Client: What is the target, and where does the binder sit?

Consultant: It is YhcF, a GntR-family DNA-binding transcriptional regulator from Curtobacterium, possibly just one domain of it. The site spans helices and neighboring strands and loops, with nonpolar patches beside positively charged side chains.

Client: Here is the target sequence: MIGSGAPTGADAIAELIRGQIAVGLLAPGARLPSVRQLARDMSVAPGTVAKAFQRLDAEGFVVTRLGSGTRVAERSGALPGAILDTLRRSVEDADRHNVGIEQLHAALDAMWAAEHPTPPE

And here is the starting design, an 84-residue minibinder: SEFERAYRLLERYEREYPDFDGLSEETADAIEALVLKLLGLVRERRRRSGGRGSRRERREVRRAERLIDRLFRNFFRYEERRRR

Predicted structure:
């Protein structure tokens, strides 16, 4: 069977949610689905989702409160709007030119390295 | 202690609601929040001790972990029933 390449496990789920927060898909104060609901929707063990939520909480991305559930922390690290606009345009252009996510990742890594060279030893 | 209180409350919920049958959404949300709190406290204890706590402390941590696992299994059954 060909896997989708989708991440599995608690670290992968936490990374996905961090990304959604970073691009503004999950705004500060937004309520996440409950652990039990998300586990059902993703067909993963509830303990796996709980570990992801606890990790996000420890890192300051979400807060869980009795009576209000788990919500995106008010000071979570959304990217600056200028950066989001540039990334959005890049994704749109990649779609138009049939450039895949792997090519975008490689290009971004190379551009970053070119601007941030490691000092010679 | 906060650990002991969370553990005792969750034990009581487990006994009062076998397999979490008949839970209201409000009660399910409260139990889930307590489970996440206890999970955080368990992980803090393991990080602090590095696994070298007393025999009693290690036993308490393992008991809490087993309770957490059972409660998430009950939640899975609860959500499955709601789908029907």
């Amino acid at each position: 069977m060909i896997g989708s390449g989708a991440p599995t496990g608690a670290d992968a789920i936490a990374e996905l949610i961090r990304g959604q927060i970073a691009v503004g898909l999950l705004a500060p104060g937004a309520r996440l689905p409950s652990v039990r609901q998300l586990a059902r929707d993703m067909s993963v063990a509830p303990g796996t989702v709980a570990k992801a939520f606890q990790r996000l909480d420890a890192e300051g991305f979400v807060v869980t409160r009795l009576g209000s559930g788990t919500r995106v922390a008010e000071r979570s690290g959304a990217l600056p709007g200028a950066i989001l606009d540039t990334l959005r345009r890049s994704v749109e252009d990649a779609d138009r030119h049939n450039v895949g996510i792997e090519q975008l990742h490689a290009a971004l890594d190379a551009m970053w390295a070119a601007e941030h060279p490691t000092p010679p030893e | 202690s906060e650990f002991e209180r969370a553990y005792r409350l969750l034990e009581r919920y487990e006994r009062e609601y076998p397999d979490f049958d008949g839970l209201s959404e409000e009660t399910a949300d409260a139990i889930e929040a307590l489970v996440l709190k206890l999970l955080g406290l368990v992980r803090e204890r393991r990080r602090r001790s590095g696994g070298r706590g007393s025999r009693r402390e290690r036993r308490e941590v393992r008991r809490a972990e087993r309770l957490i696992d059972r409660l998430f299994r009950n939640f899975f059954r609860y959500e499955e029933r709601r789908r029907r």

Consultant: Its second and third helices face the target. All structures and binding outcomes here are computational estimates, and none has been measured. Each mutant is made from the running best and compared with it.

Client: What does L39E do to the starting design?

Consultant: It is predicted to be harmful. Binder Leu39 rests against target Ala50 and Gln54, and with glutamate the binder cannot be placed reliably. A charge probably fits poorly against the alanine's methyl group.

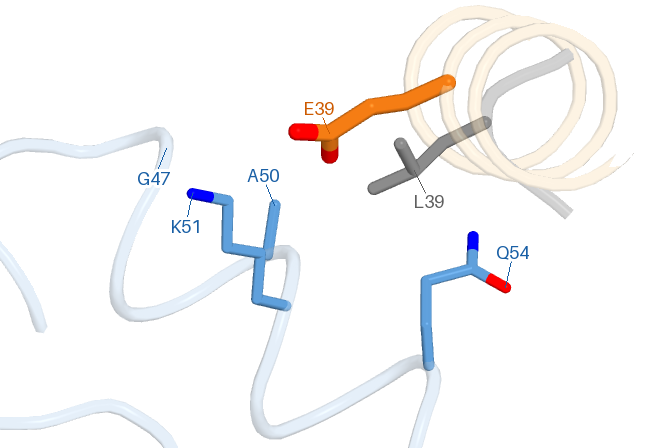
L39E, with the old side chain gray, the new one orange, and target Gly47, Ala50, Lys51 and Gln54 blue. These views use one predicted model apiece and draw its polar contacts as dashes; the text follows the consensus of the predictions, so the two can differ.

Client: What about A33F/F72L?

Consultant: The pair is predicted to boost binding and becomes the running best. Binder Ala33 touches only target Leu66, whereas phenylalanine also reaches Thr64 and Arg65. Binder Leu72 keeps target Pro46 and Ala50 but gives up Val35 and Gly47, and binder Glu32 loses its hydrogen bond to the backbone of target Arg36. The replacements arrive together, so neither earns the credit alone.

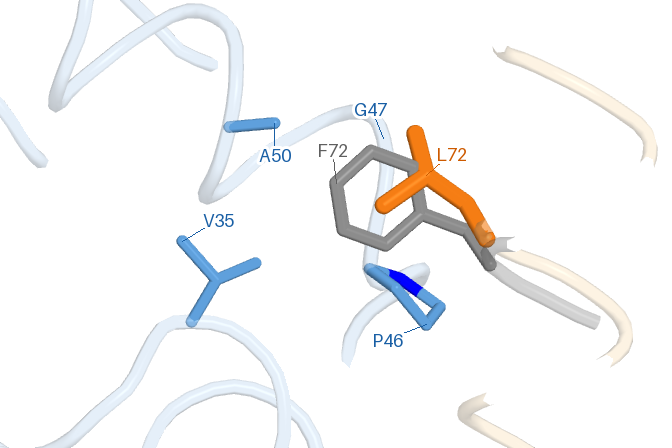
F72L beside target Val35, Pro46, Gly47 and Ala50.

Client: And L72V?

Consultant: This mutant is far less likely to bind, by the model. Leucine lies against target Pro46 and Ala50, while valine yields no dependable complex. It may be too short for that patch, and its branching near the backbone suits helices less well.

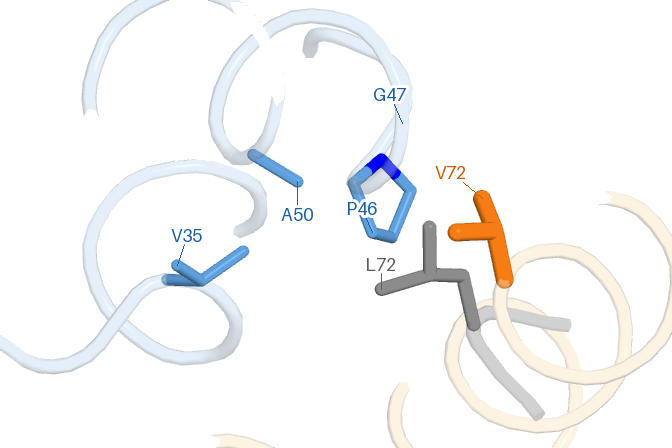
L72V with target Val35, Pro46, Gly47 and Ala50.

Client: How does E25P fare?

Consultant: It is predicted to diminish binding. Binder Glu25 forms a salt bridge with target Arg36, which proline only grazes. The lost charge pairing may be responsible, along with proline's tendency to disturb helices.

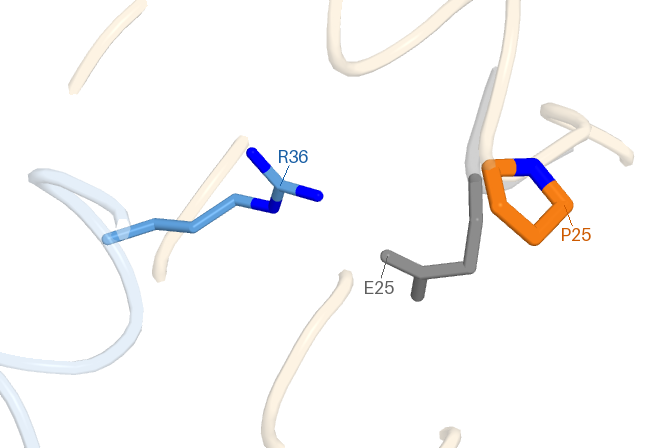
E25P near target Arg36.

Client: What happens with E79D?

Consultant: The replacement is predicted to be harmful. Binder Glu79 lies along target Arg36 and pairs with its charge, but the shorter aspartate does both with target Arg40 instead. That bridge seems an inadequate substitute here.

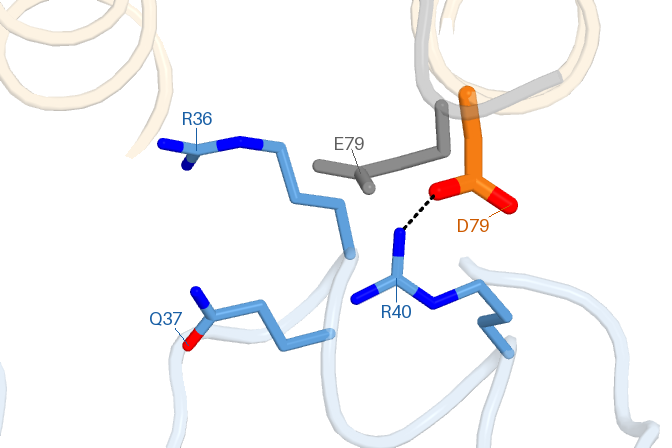
E79D with target Arg36, Gln37 and Arg40.

Client: And R43P?

Consultant: It is predicted to be helpful and joins the running best. Binder Arg43 hydrogen-bonds to target Gln54, while proline makes no lasting contact. The binder repositions: its Glu2 and Ala6 meet target Leu66, with Glu2 bonding to that backbone, and its Glu25, Asp29 and Glu32 lose their salt bridges to target Arg36. Proline may reshape the helix, but these contacts do not clearly explain the gain.

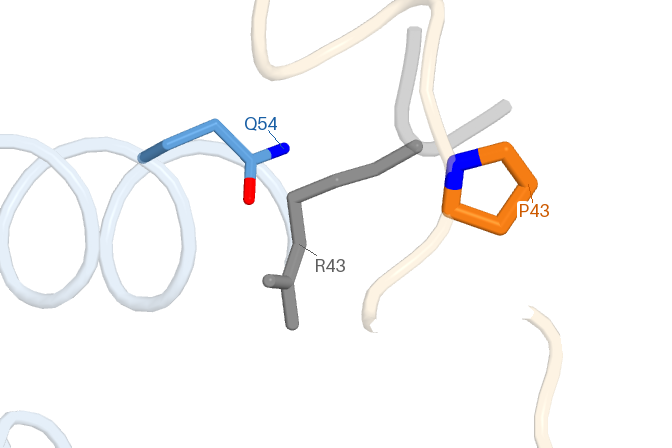
R43P near target Gln54.

Client: What does E32M do?

Consultant: It is predicted to diminish binding sharply. Binder Glu32 sits against target Ser34 and Val35 and hydrogen-bonds to the latter's backbone. With methionine, no convincing arrangement emerges, plausibly because it cannot match a carboxylate as a partner for backbone NH groups.

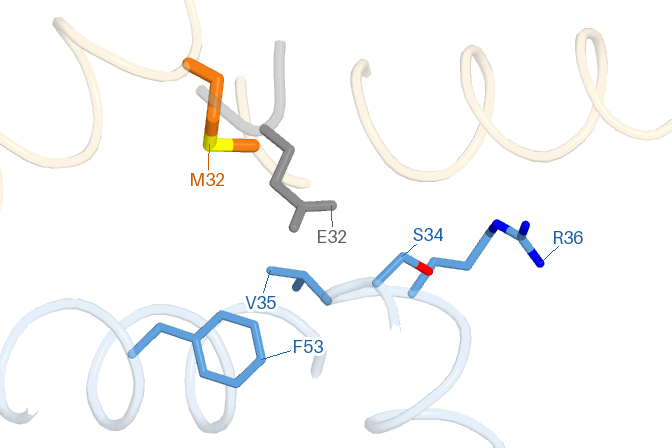
E32M among target Ser34, Val35, Arg36 and Phe53.

Client: What about going back to alanine with F33A?

Consultant: Binding is less likely, by the model. Alanine retains target Leu66 but loses Thor64 and Arg65. The binder moves, its Glu2 and Ala6 leaving target Leu66 as its Glu25 and Ala28 engage target Arg36. The ring appears to support the running best's present orientation.

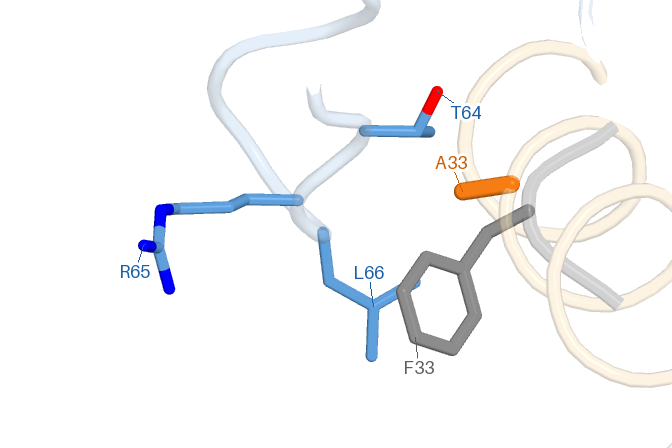
F33A beside target Thr64, Arg65 and Leu66.

Client: And D29G?

Consultant: That is predicted to be very harmful. Binder Asp29 touches target Gly67 and hydrogen-bonds to its backbone, whereas glycine holds no consistent contact. The binder shifts, and its Glu2 and Ala6 come away from target Leu66. Glycine probably removes an anchor and loosens the helix too.

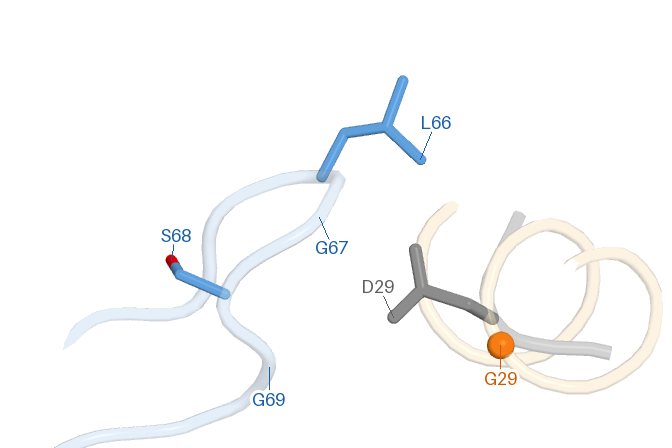
D29G with target Leu66, Gly67, Ser68 and Gly69.

Client: How does F75L turn out?

Consultant: It is predicted to boost binding and is carried forward. Binder Phe75 has no stable target partner, but leucine leans on target Arg36. The binder moves again: its Glu25 and Asp29 regain salt bridges to that arginine, and its Glu32 bonds to the arginine's backbone, while its Glu2 and Ala6 release target Leu66. The smaller side chain may let the acids settle around the arginine.

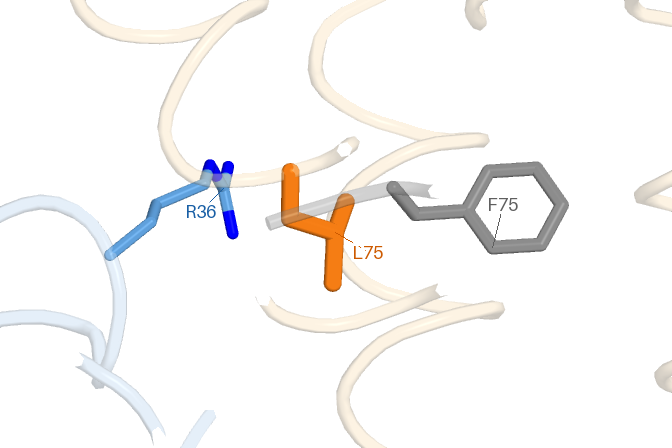
F75L beside target Arg36.

Client: What of F33P on this running best?

Consultant: The mutant is much less likely to bind, by the model. Proline keeps target Leu66 but not Thor64 or Arg65. Salt bridges from binder Glu25 to target Arg36 and binder Asp29 to target Arg31 vanish, and binder Leu36 parts from target Phe53. Such widespread losses suggest a distorted helix.

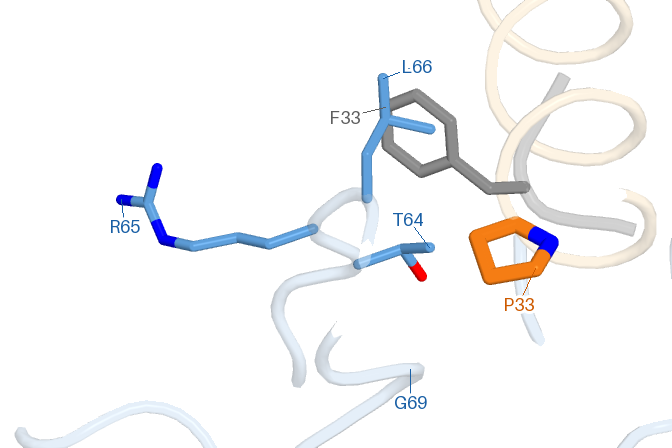
F33P with target Thr64, Arg65, Leu66 and Gly69.

Client: And A30E?

Consultant: It is predicted to be harmless, without benefit, so the running best stands. Binder Ala30 just brushes target Leu66, and glutamate makes fuller contact. This position probably lies at the rim, where a charge can remain in water.

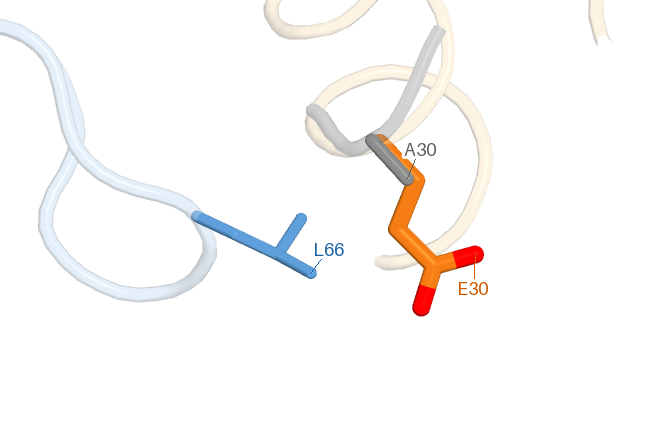
A30E near target Leu66.

Client: What does F76Y change?

Consultant: Predicted binding is about the same, and phenylalanine stays. Either ring lies against target Ala39, Arg40 and Pro46, so the hydroxyl seems to add little.

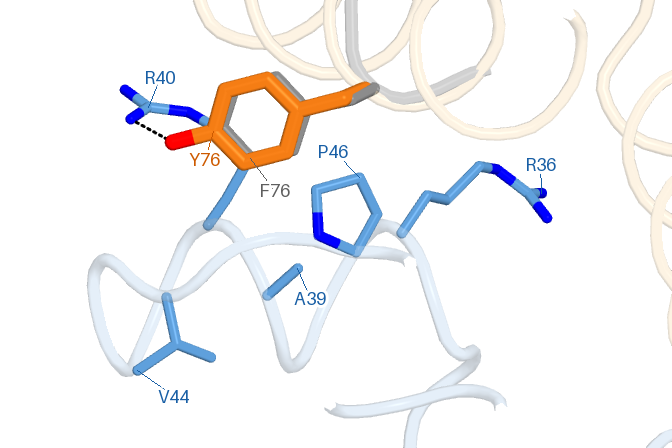
F76Y among target Arg36, Ala39, Arg40, Val44 and Pro46.

Client: How about R83K?

Consultant: It is predicted to be neutral and is not kept. Both side chains touch the similarly charged target Arg40. Lysine drops a salt bridge with target Asp41, and the backbone of binder Leu36 loses its hydrogen bond to target Gln54, suggesting that neither link is essential.

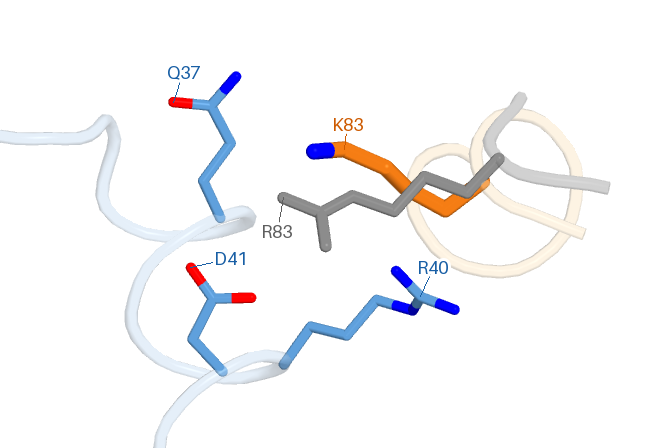
R83K with target Gln37, Arg40 and Asp41.

Client: And E32Q?

Consultant: It is predicted to be severely harmful. Binder Glu32 now bonds to the backbone of target Val35 and Arg36 and pairs with the arginine's charge. Glutamine has nearly the same shape, yet leaves the binder's placement uncertain, which points to the negative charge as important.

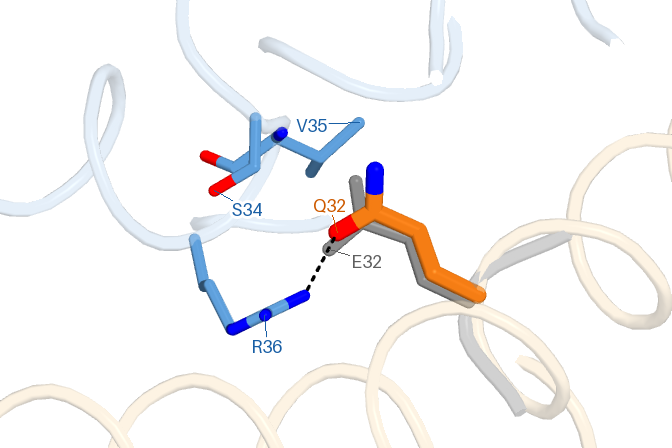
E32Q beside target Ser34, Val35 and Arg36.

Client: What happens with L36E?

Consultant: The replacement is predicted to diminish binding greatly. Binder Leu36 covers target Val35, Ala50 and Phe53, and of these glutamate keeps only Val35. Binder Asp29 also loses target Arg31, and binder Glu32 loses target Ser34. Burying a charge in this nonpolar patch is probably costly.

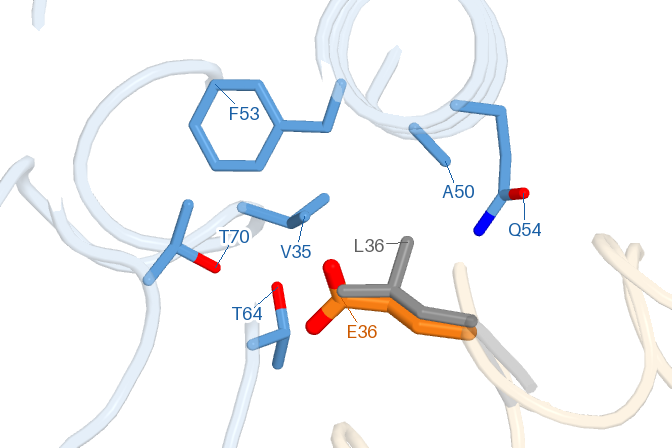
L36E among target Val35, Ala50, Phe53, Gln54, Thor64 and Thr70.

Client: What does F33A do now that the binder has Leu75?

Consultant: Here it is predicted to be harmless, though the running best keeps phenylalanine. Alanine again loses target Thor64 and Arg65 while retaining Leu66, and binder Leu36 loses its backbone bond to target Gln54. The ring may matter less once the binder is seated around target Arg36.

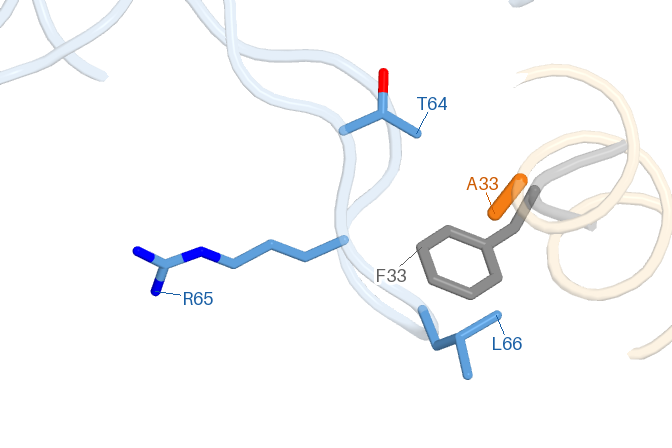
F33A with target Thr64, Arg65 and Leu66.

Client: And E79N?

Consultant: This mutant is about as likely to bind, by the model, and is not adopted. Asparagine still touches target Arg36 but trades that salt bridge for a hydrogen bond to target Gln37. Binder Glu80 gains a bridge to target Arg40, while binder Arg83 and Leu36 lose their bonds to target Asp41 and Gln54, respectively. Gains and losses may cancel.

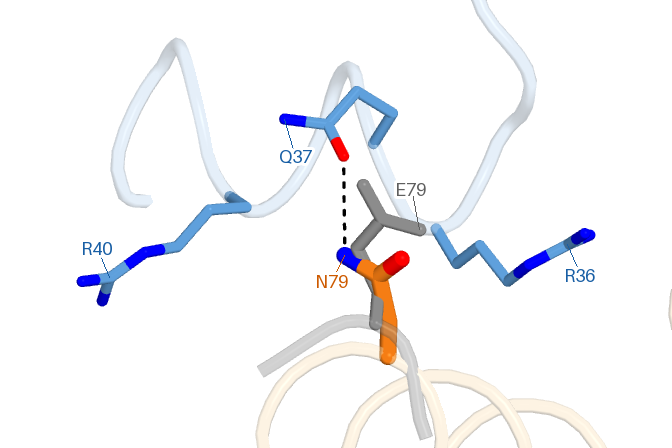
E79N beside target Arg36, Gln37 and Arg40.

Client: What about E32N/L75Q?

Consultant: Together they are predicted to be very harmful. In the running best, binder Glu32 holds target Ser34, Val35 and Arg36, and binder Leu75 flanks that arginine; the mutant has no trustworthy bound structure. Losing the glutamate could suffice, judging by its other replacements, but the share of L75Q is unknown.

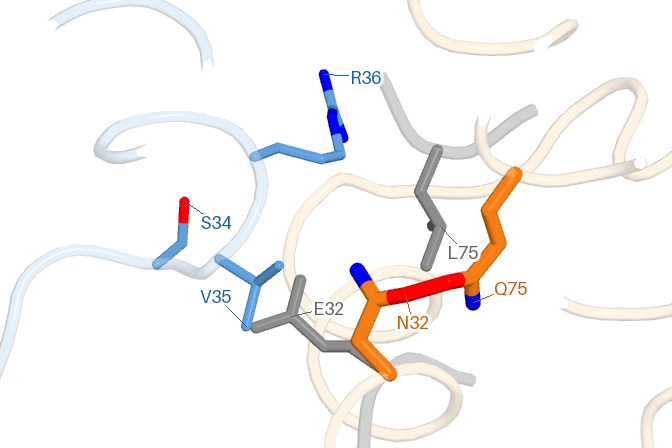
E32N/L75Q with target Ser34, Val35 and Arg36.

Client: Which design is best overall?

Consultant: The one carrying A33F/R43P/F72L/F75L, which by the model is far more likely to bind than the start and has a confidently predicted interface.

Its sequence is: SEFERAYRLLERYEREYPDFDGLSEETADAIEFLVLKLLGLVPERRRRSGGRGSRRERREVRRAERLIDRLLRNLFRYEERRRR

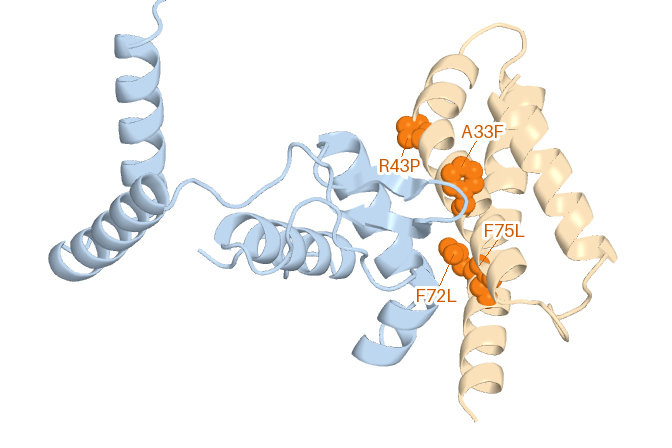
The final complex, with the target pale blue, the binder pale orange, and side chains that differ from the start as orange spheres.

Client: So what does this target want from a binder?

Consultant: The predictions favor acids around target Arg36. Chief among them is binder Glu32, which also bonds to the target backbone, supported by binder Glu25 and Asp29, the latter reaching target Arg31 as well. Beside that cluster they favor leucines: binder Leu36, Leu39 and Leu72 over the patch around target Ala50, and Leu75 against target Arg36.

Binder position 33 takes phenylalanine, whose advantage over alanine depends on context, and position 43 favors proline over arginine for unclear reasons. Position 79 accepts glutamate or asparagine, both touching target Arg36, while positions 30, 76 and 83 tolerate the replacements tried.

On the binder, the predictions argue against replacing Glu32 with an uncharged residue, putting glutamate at 36 or 39, shortening 72 to valine or 79 to aspartate, and placing glycine at 29 or proline at 25 or 33.